Designing a minibinder against a thioredoxin

A tryptophan sits on a loop of this thioredoxin from Eubacteriales, its broad ring available to a binding partner. The site around it takes in neighbouring loops and short stretches of helix and strand.

Target sequence: MRHELERLEQADYKEKLQGKAKPQMIFFTAEWSEPCRQMQGLVEELADAHYAQADFYQVDLDEQPLIAGDFNIAGVPALVICQEGKEEERIVGLRAYPDLEKVVVKYLIN

Starting binder, 70 residues: MSEPEKLYLELKKIADKIYNEAKKNPNYKILNIMVFNDKGYVIAFIIIIIDEKTGKIIRIVVDKDGVKIN

Structure prediction before any mutation:
């Protein structure tokens, strides 16, 4: 079963990211783009494997351009890793799953 | 020059013109976002123009098929 990534919205995303013990994995995407759709599947796979150790979200550039602006997104697909309200690292461009997981596991709790 | 490099340069030239024209308006916040394929090559630029006074948003996509405005 694949988990869809929770969509962030401008009105409340800052609250959702505040004060969390778990790291937040935020996937920036343009759904019309095939590389973004490919990476979305990989990030959903990461979410299925690691939902207990991190929160996973998505931001579509077409729907929420202001959120992309707040994160200074300059390339998609991108995965931004935040911990305690602070960005720790970002991955820009499509990666194979093992390469994504290698980065993500550095930040997982427990 | 490889075909992906030629495409990148062509798209960048168009995207830069759009960006430079848009930045003349001091009310605009402008995002210039590269879209990468599975080999790490740029296949498109997304330019998002946000009018910070009105909240109006213009999205422009530049790819091999041309310029699309929404």
């Amino acid at each position: 079963m694949r988990h869809e990534l929770e969509r962030l919205e401008q009105a409340d995303y800052k609250e959702k990211l505040q004060g969390k013990a778990k790291p937040q994995m935020i996937f920036f995407t343009a759904e019309w783009s095939e590389p973004c759709r490919q990476m979305q599947g990989l990030v959903e796979e990461l979410a299925d494997a690691h939902y207990a150790q991190a929160d996973f979200y998505q931001v579509d550039l077409d729907e929420q351009p202001l959120i992309a602006g707040d994160f200074n997104i300059a390339g998609v697909p991108a995965l931004v890793i935040c911990q305690e309200g602070k960005e720790e690292e970002r991955i820009v461009g499509l990666r194979a799953y093992p390469d994504l997981e290698k980065v993500v596991v550095k930040y997982l709790i427990n | 020059m490889s075909e992906p490099e030629k495409l990148y340069l062509e798209l960048k030239k168009i995207a830069d013109k759009i960006y430079n024209e848009a930045k003349k308006n001091p009310n605009y916040k402008i995002l210039n976002i590269m879209v990468f394929n599975d080999k790490g090559y740029v296949i498109a630029f997304i330019i998002i123009i946000i009018d910070e006074k009105t909240g109006k948003i213009i999205r422009i996509v530049v790819d091999k098929d041309g310029v699309k405005i929404n």

The binder meets the site with three strands, the first making backbone hydrogen bonds from M34 and F36 to the target's A74 and V76. Every structure and outcome here is computed, with nothing measured at the bench. All mutations are in the binder, and each mutant is compared with the best design so far, called the reference.

1. If we introduce K29F, should we expect the binder to improve? Yes, the prediction is an improvement. On the first strand, lysine only grazes the target's G69 and D70, whereas phenylalanine rests against L66, plausibly a better partner for a nonpolar ring. Binder L31 loses target G69 and binder I57 loses target P65, but the mutant becomes the reference.

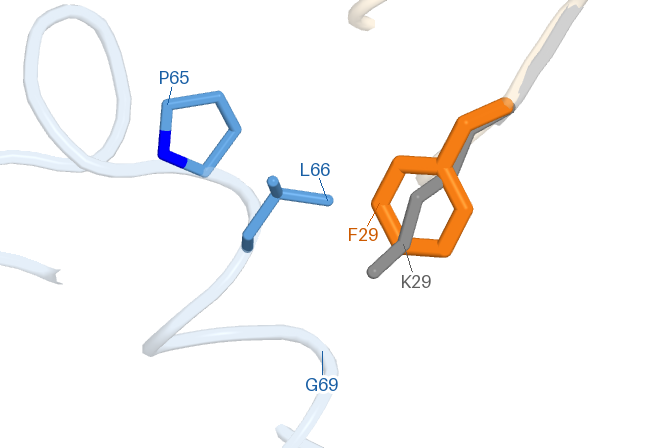
K29F beside target P65, L66 and G69, with the old side chain gray (laid onto the new pose), the new one orange and target residues blue. Each close-up shows one of several predicted models, with close polar atoms joined by dashes; the text goes by what most predictions agree on, which may be fewer bonds.

2. Before we order I33W with I57Y, is the pair predicted to hurt binding? Yes, badly. In the reference, first-strand I33 nestles against target L61, A74, G75 and V76, while third-strand I57 just brushes P65. With both enlarged, no reliable complex emerges. Crowding is a possibility, though we cannot tell at which position.

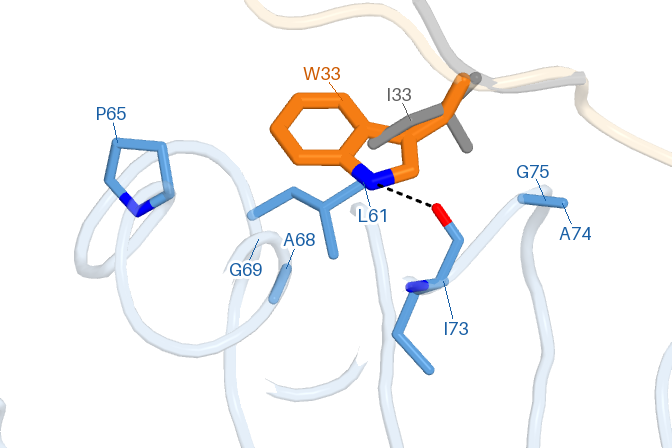
I33W among target L61, P65, A68, G69, I73, A74 and G75.

3. Does the I33A, F36S, I43R mutant match, exceed or fall short of the reference's predicted binding? It falls short. Alanine keeps only target A74. Serine retains the backbone bond to V76 but gives up the ring's contacts with G75, V92 and G93, and arginine, on the second strand, leaves P35. Binder F29 and L31 gain contacts, while R59 loses its salt bridge to target D62. Stripping away nonpolar surface probably costs something, but the blame is shared.

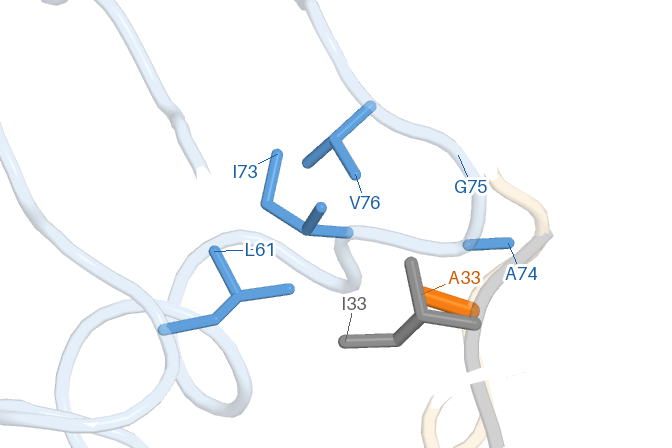
I33A beside target L61, I73, A74, G75 and V76.

4. How does N32D with R59F look for binding? Very poor, by prediction: the mutant has no dependable placement on the target. Binder N32 only skims target A74, but R59, on the third strand, lies against target W32 and pairs with the negative charge of D62. Phenylalanine cannot make that salt bridge, which makes it the likelier culprit.

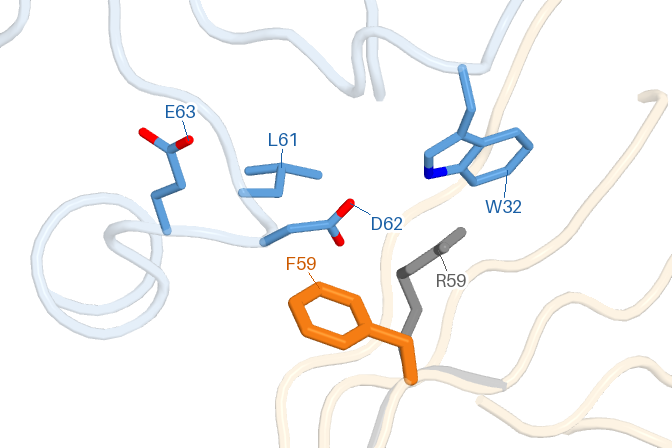
R59F, laid onto the earlier pose, near target W32, L61, D62 and E63.

5. Is it true that R59M should bind more poorly than the reference? Yes, much more poorly, and the modelled complex is again uncertain. Methionine is long and flexible like arginine but uncharged. Since this mutation stands alone, it suggests that reach is insufficient and that target D62 needs arginine's charged, hydrogen-bonding tip.

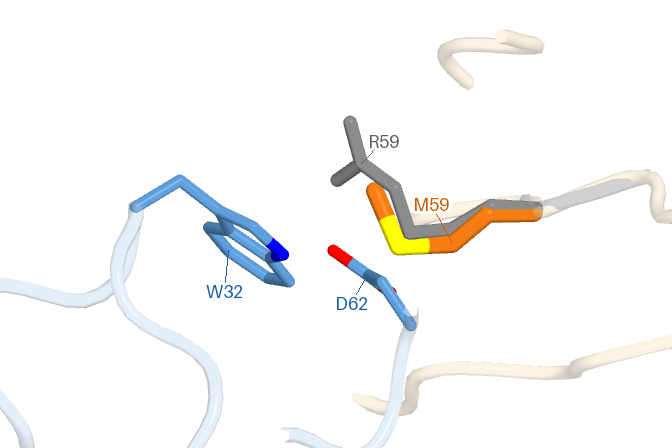
R59M, laid onto the earlier pose, near target W32 and D62.

6. Should we expect a gain from V35A, I43L and I50V together? No, expect a decline. First-strand position 35 touches the target only lightly either way. On the second strand, leucine 43 loosens the contact with target P35, and valine 50 keeps P65 but no longer reaches L66. Binder I57 regains target P65, yet these small losses of fit may add up.

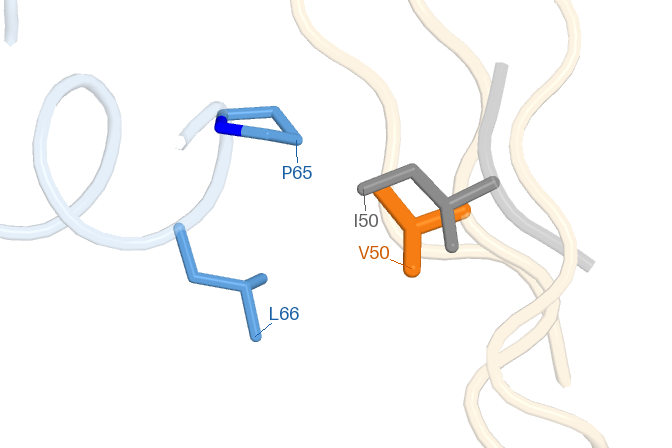
I50V next to target P65 and L66.

7. Would ordering V35W with D38V cost us predicted binding? Yes, a great deal, and no convincing binding arrangement remains. Binder V35 sits lightly against target S33, P35 and V76, where tryptophan may be too large. D38, in the loop after the first strand, leans on target L94, and valine removes its charge. Either mutation could be responsible.

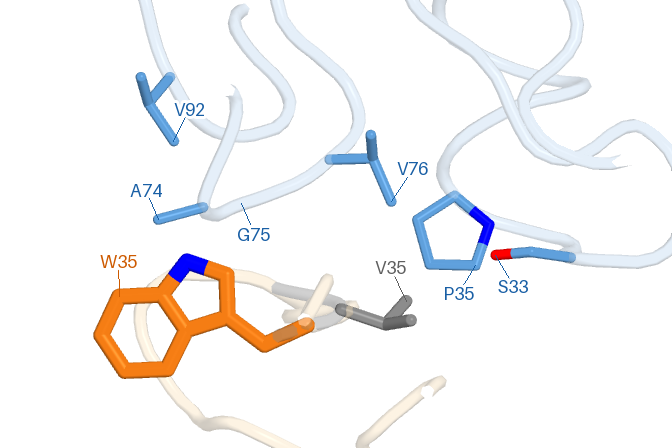
V35W, laid onto the earlier pose, among target S33, P35, A74, G75, V76 and V92.

8. Where does N37M stand against the reference in predicted binding? Far below it, with no trustworthy complex. This loop asparagine makes only glancing contact with target P35 and L94, so the contacts do not explain the drop. Perhaps a short polar residue helps the binder's loop hold its shape.

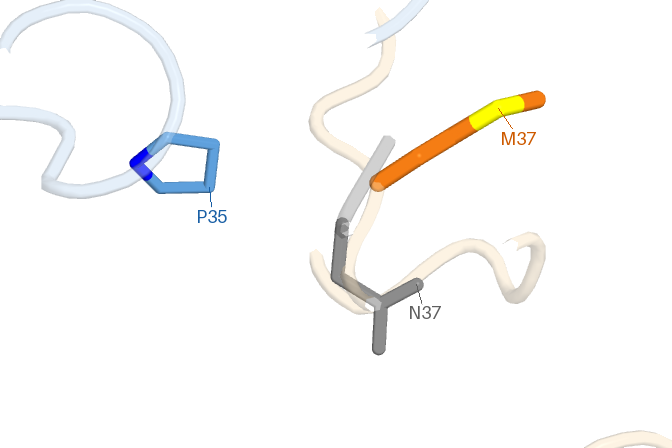
N37M, laid onto the earlier pose, near target P35.

9. What is the outlook for I46Y? Promising: predicted binding improves. This second-strand isoleucine contacts only target W32. Tyrosine keeps W32, adds A30, L61 and D62, and hydrogen-bonds to D62. A ring with a polar tip seems well suited to a spot where nonpolar side chains meet an acid. Binder R59 lies less snugly against target D62 but keeps its salt bridge, and Y46 joins the reference.

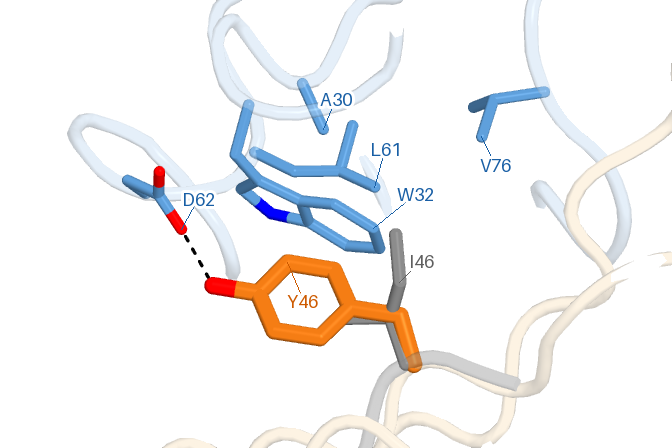
I46Y among target A30, W32, L61, D62 and V76.

10. Is a colleague right to expect weaker binding from I33L? Yes, the prediction agrees. Leucine holds on to target L61 and A74 and picks up I73, but lets go of G75 and V76. The two side chains are equal in size, so shape is the likely issue: isoleucine branches nearer the backbone and apparently fits this hollow better.

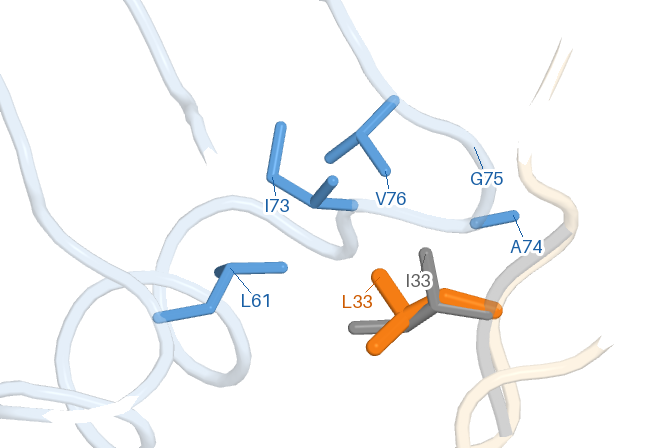
I33L beside target L61, I73, A74, G75 and V76.

11. If we make E10R and F29K, should the binder improve? No, expect no meaningful change. Position 10, on the first helix, has no lasting target contact either way. The restored lysine still reaches target L66, though not G69, and binder R59's salt bridge lapses. Evidently neither the ring nor that bridge is indispensable in this setting. The reference keeps E10 and F29.

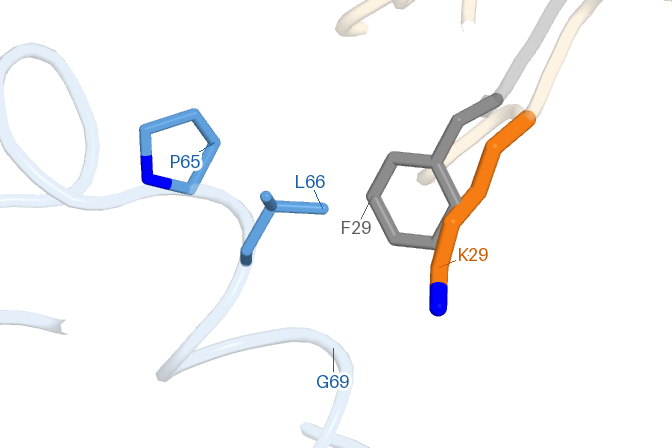
F29K beside target P65, L66 and G69.

12. Before N37S, Y46L and R59K go on the order sheet, do they hurt predicted binding? Yes, it suffers. Leucine retains target W32 and L61 but loses A30 and D62, hydrogen bond included. Lysine touches D62 without arginine's salt bridge or its hydrogen bond to the backbone. Serine still grazes target P35, while binder D38 slips off L94. The weakened hold on D62 is a plausible cause, though nothing isolates it.

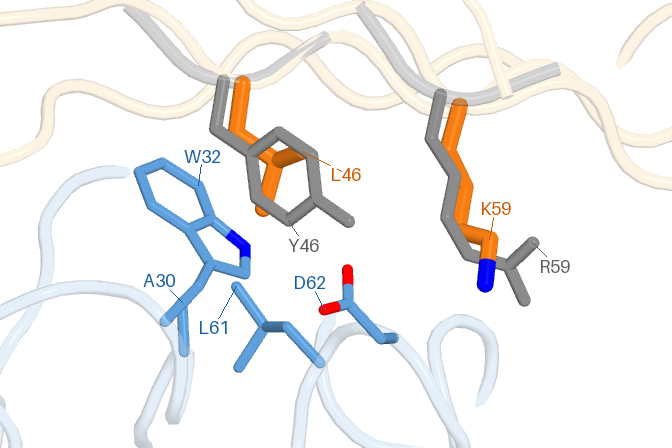
Y46L and R59K near target A30, W32, L61 and D62.

13. Does I33W alone retain, exceed or fall short of the reference's modelled binding? It falls far short. Tryptophan keeps target L61 and A74, adds P65, A68 and I73, and even hydrogen-bonds to I73's backbone. But it abandons G75 and V76, and although binder L31 gains target L66, binder I48 and I50 lose target L61 and P65 respectively. The bulky ring seems to win its contacts by unseating its neighbours.

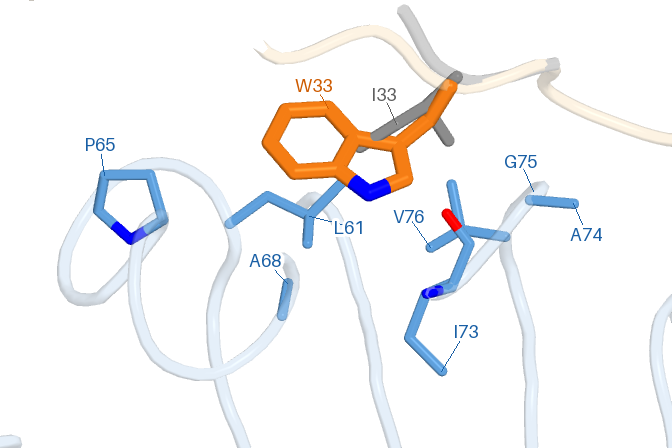
I33W among target L61, P65, A68, I73, A74, G75 and V76.

14. How does I33E look? Very poor: predicted binding deteriorates and the complex cannot be placed with confidence. Isoleucine's partners, target L61, A74, G75 and V76, offer no countercharge, so glutamate would presumably shed its water with little in return.

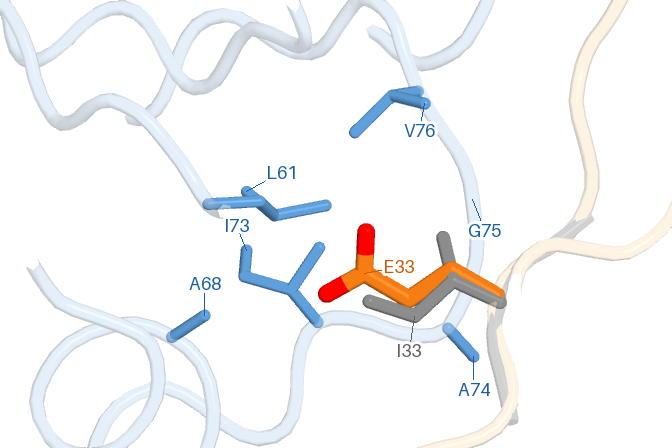
I33E, laid onto the earlier pose, among target L61, A68, I73, A74, G75 and V76.

15. Is it true that I43L with R59D is predicted to bind more poorly? Yes, by a wide margin. Leucine keeps the contact with target P35. Aspartate, however, replaces arginine's salt bridge and hydrogen bond with a negative charge close to target D62. Repulsion is the natural reading, in line with the other replacements of R59.

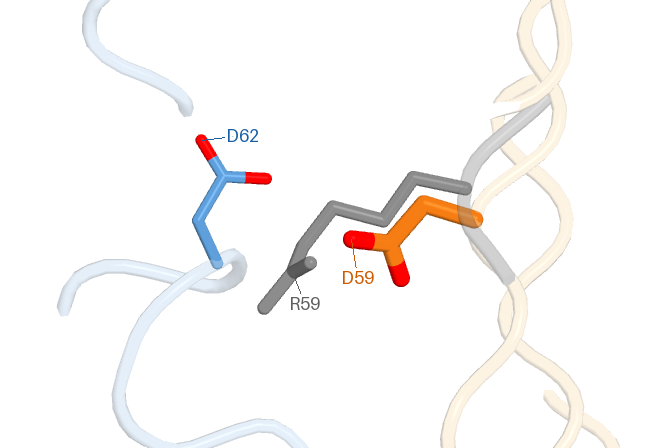
R59D near target D62.

16. Should we expect N32Y with N37D to improve the binder? Yes, an improvement is predicted. Before and after, binder position 32 merely brushes target A74, and position 37 brushes P35 and L94. The contacts do not explain the gain, and neither mutation can claim it alone, although aspartate does keep the loop residue short and polar. Both enter the reference.

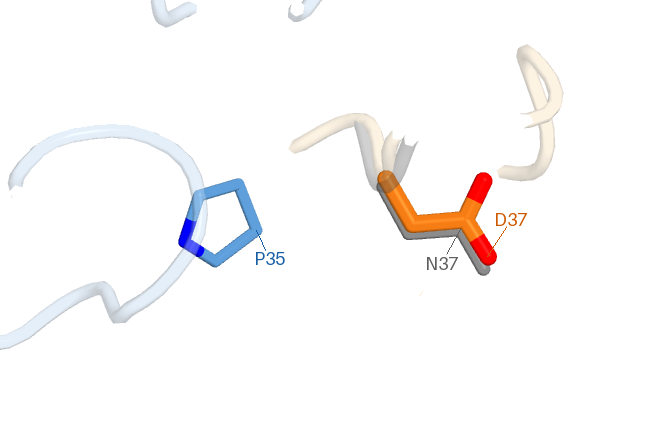
N37D near target P35.

17. Before ordering E10K, V35I and F36L, should we expect binding to suffer? No, the set is predicted to help. Position 10 stays clear of the target. Isoleucine 35 contacts target W32 where valine contacted V76, and leucine 36 loses G75 but keeps V92, G93 and the backbone bond to V76. Binder I33 adds target I73, while Y46 loses A30 and I50 loses L66. A better-seated first strand may be the reason, though the credit cannot be divided. All three are kept.

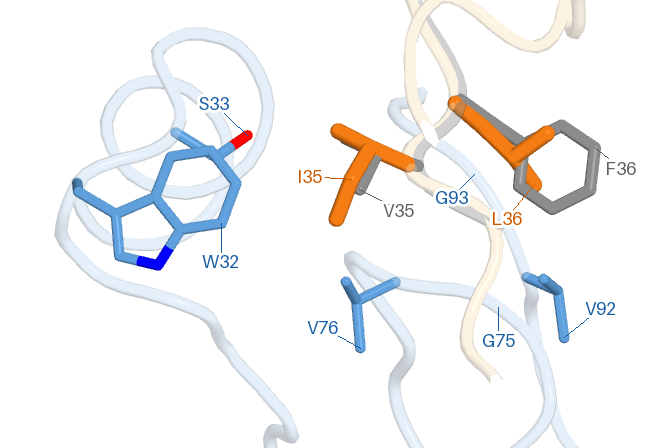
F36L and V35I among target W32, S33, G75, V76, V92 and G93.

The best design overall carries E10K, K29F, N32Y, V35I, F36L, N37D and I46Y. It is predicted to bind far better than the starting binder, with a confidently modelled interface.

Final binder: MSEPEKLYLKLKKIADKIYNEAKKNPNYFILYIMILDDKGYVIAFYIIIIDEKTGKIIRIVVDKDGVKIN

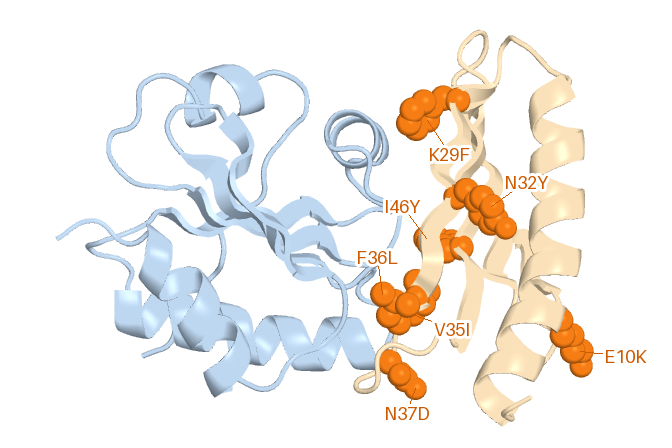
The final complex, with the target pale blue, the binder pale orange and the side chains that differ from the start as orange spheres.

So what does this target want? The predictions favor a strand that pairs with its A74 and V76 backbone through binder positions 34 and 36, anchored by isoleucine at 33 against target L61 and I73 through V76. At target D62, they favor arginine from binder position 59 and tyrosine from 46, whose ring also meets target W32.

Around that core, the favored side chains are nonpolar: binder I35 and V61 against target W32, I43 against P35, L36 against V92 and G93, and F29, L31, I48 and I50 around P65. The preference for phenylalanine at 29 is less firm, and the binder's loop appears to suit asparagine or aspartate at 37.

The predictions argue against bulk, charge or even leucine at binder position 33, against neutral or acidic replacements at 59, and against methionine at 37. Shrinking several nonpolar side chains at once also fares poorly, and extra contacts are no bargain when they come at the expense of those along the paired strand.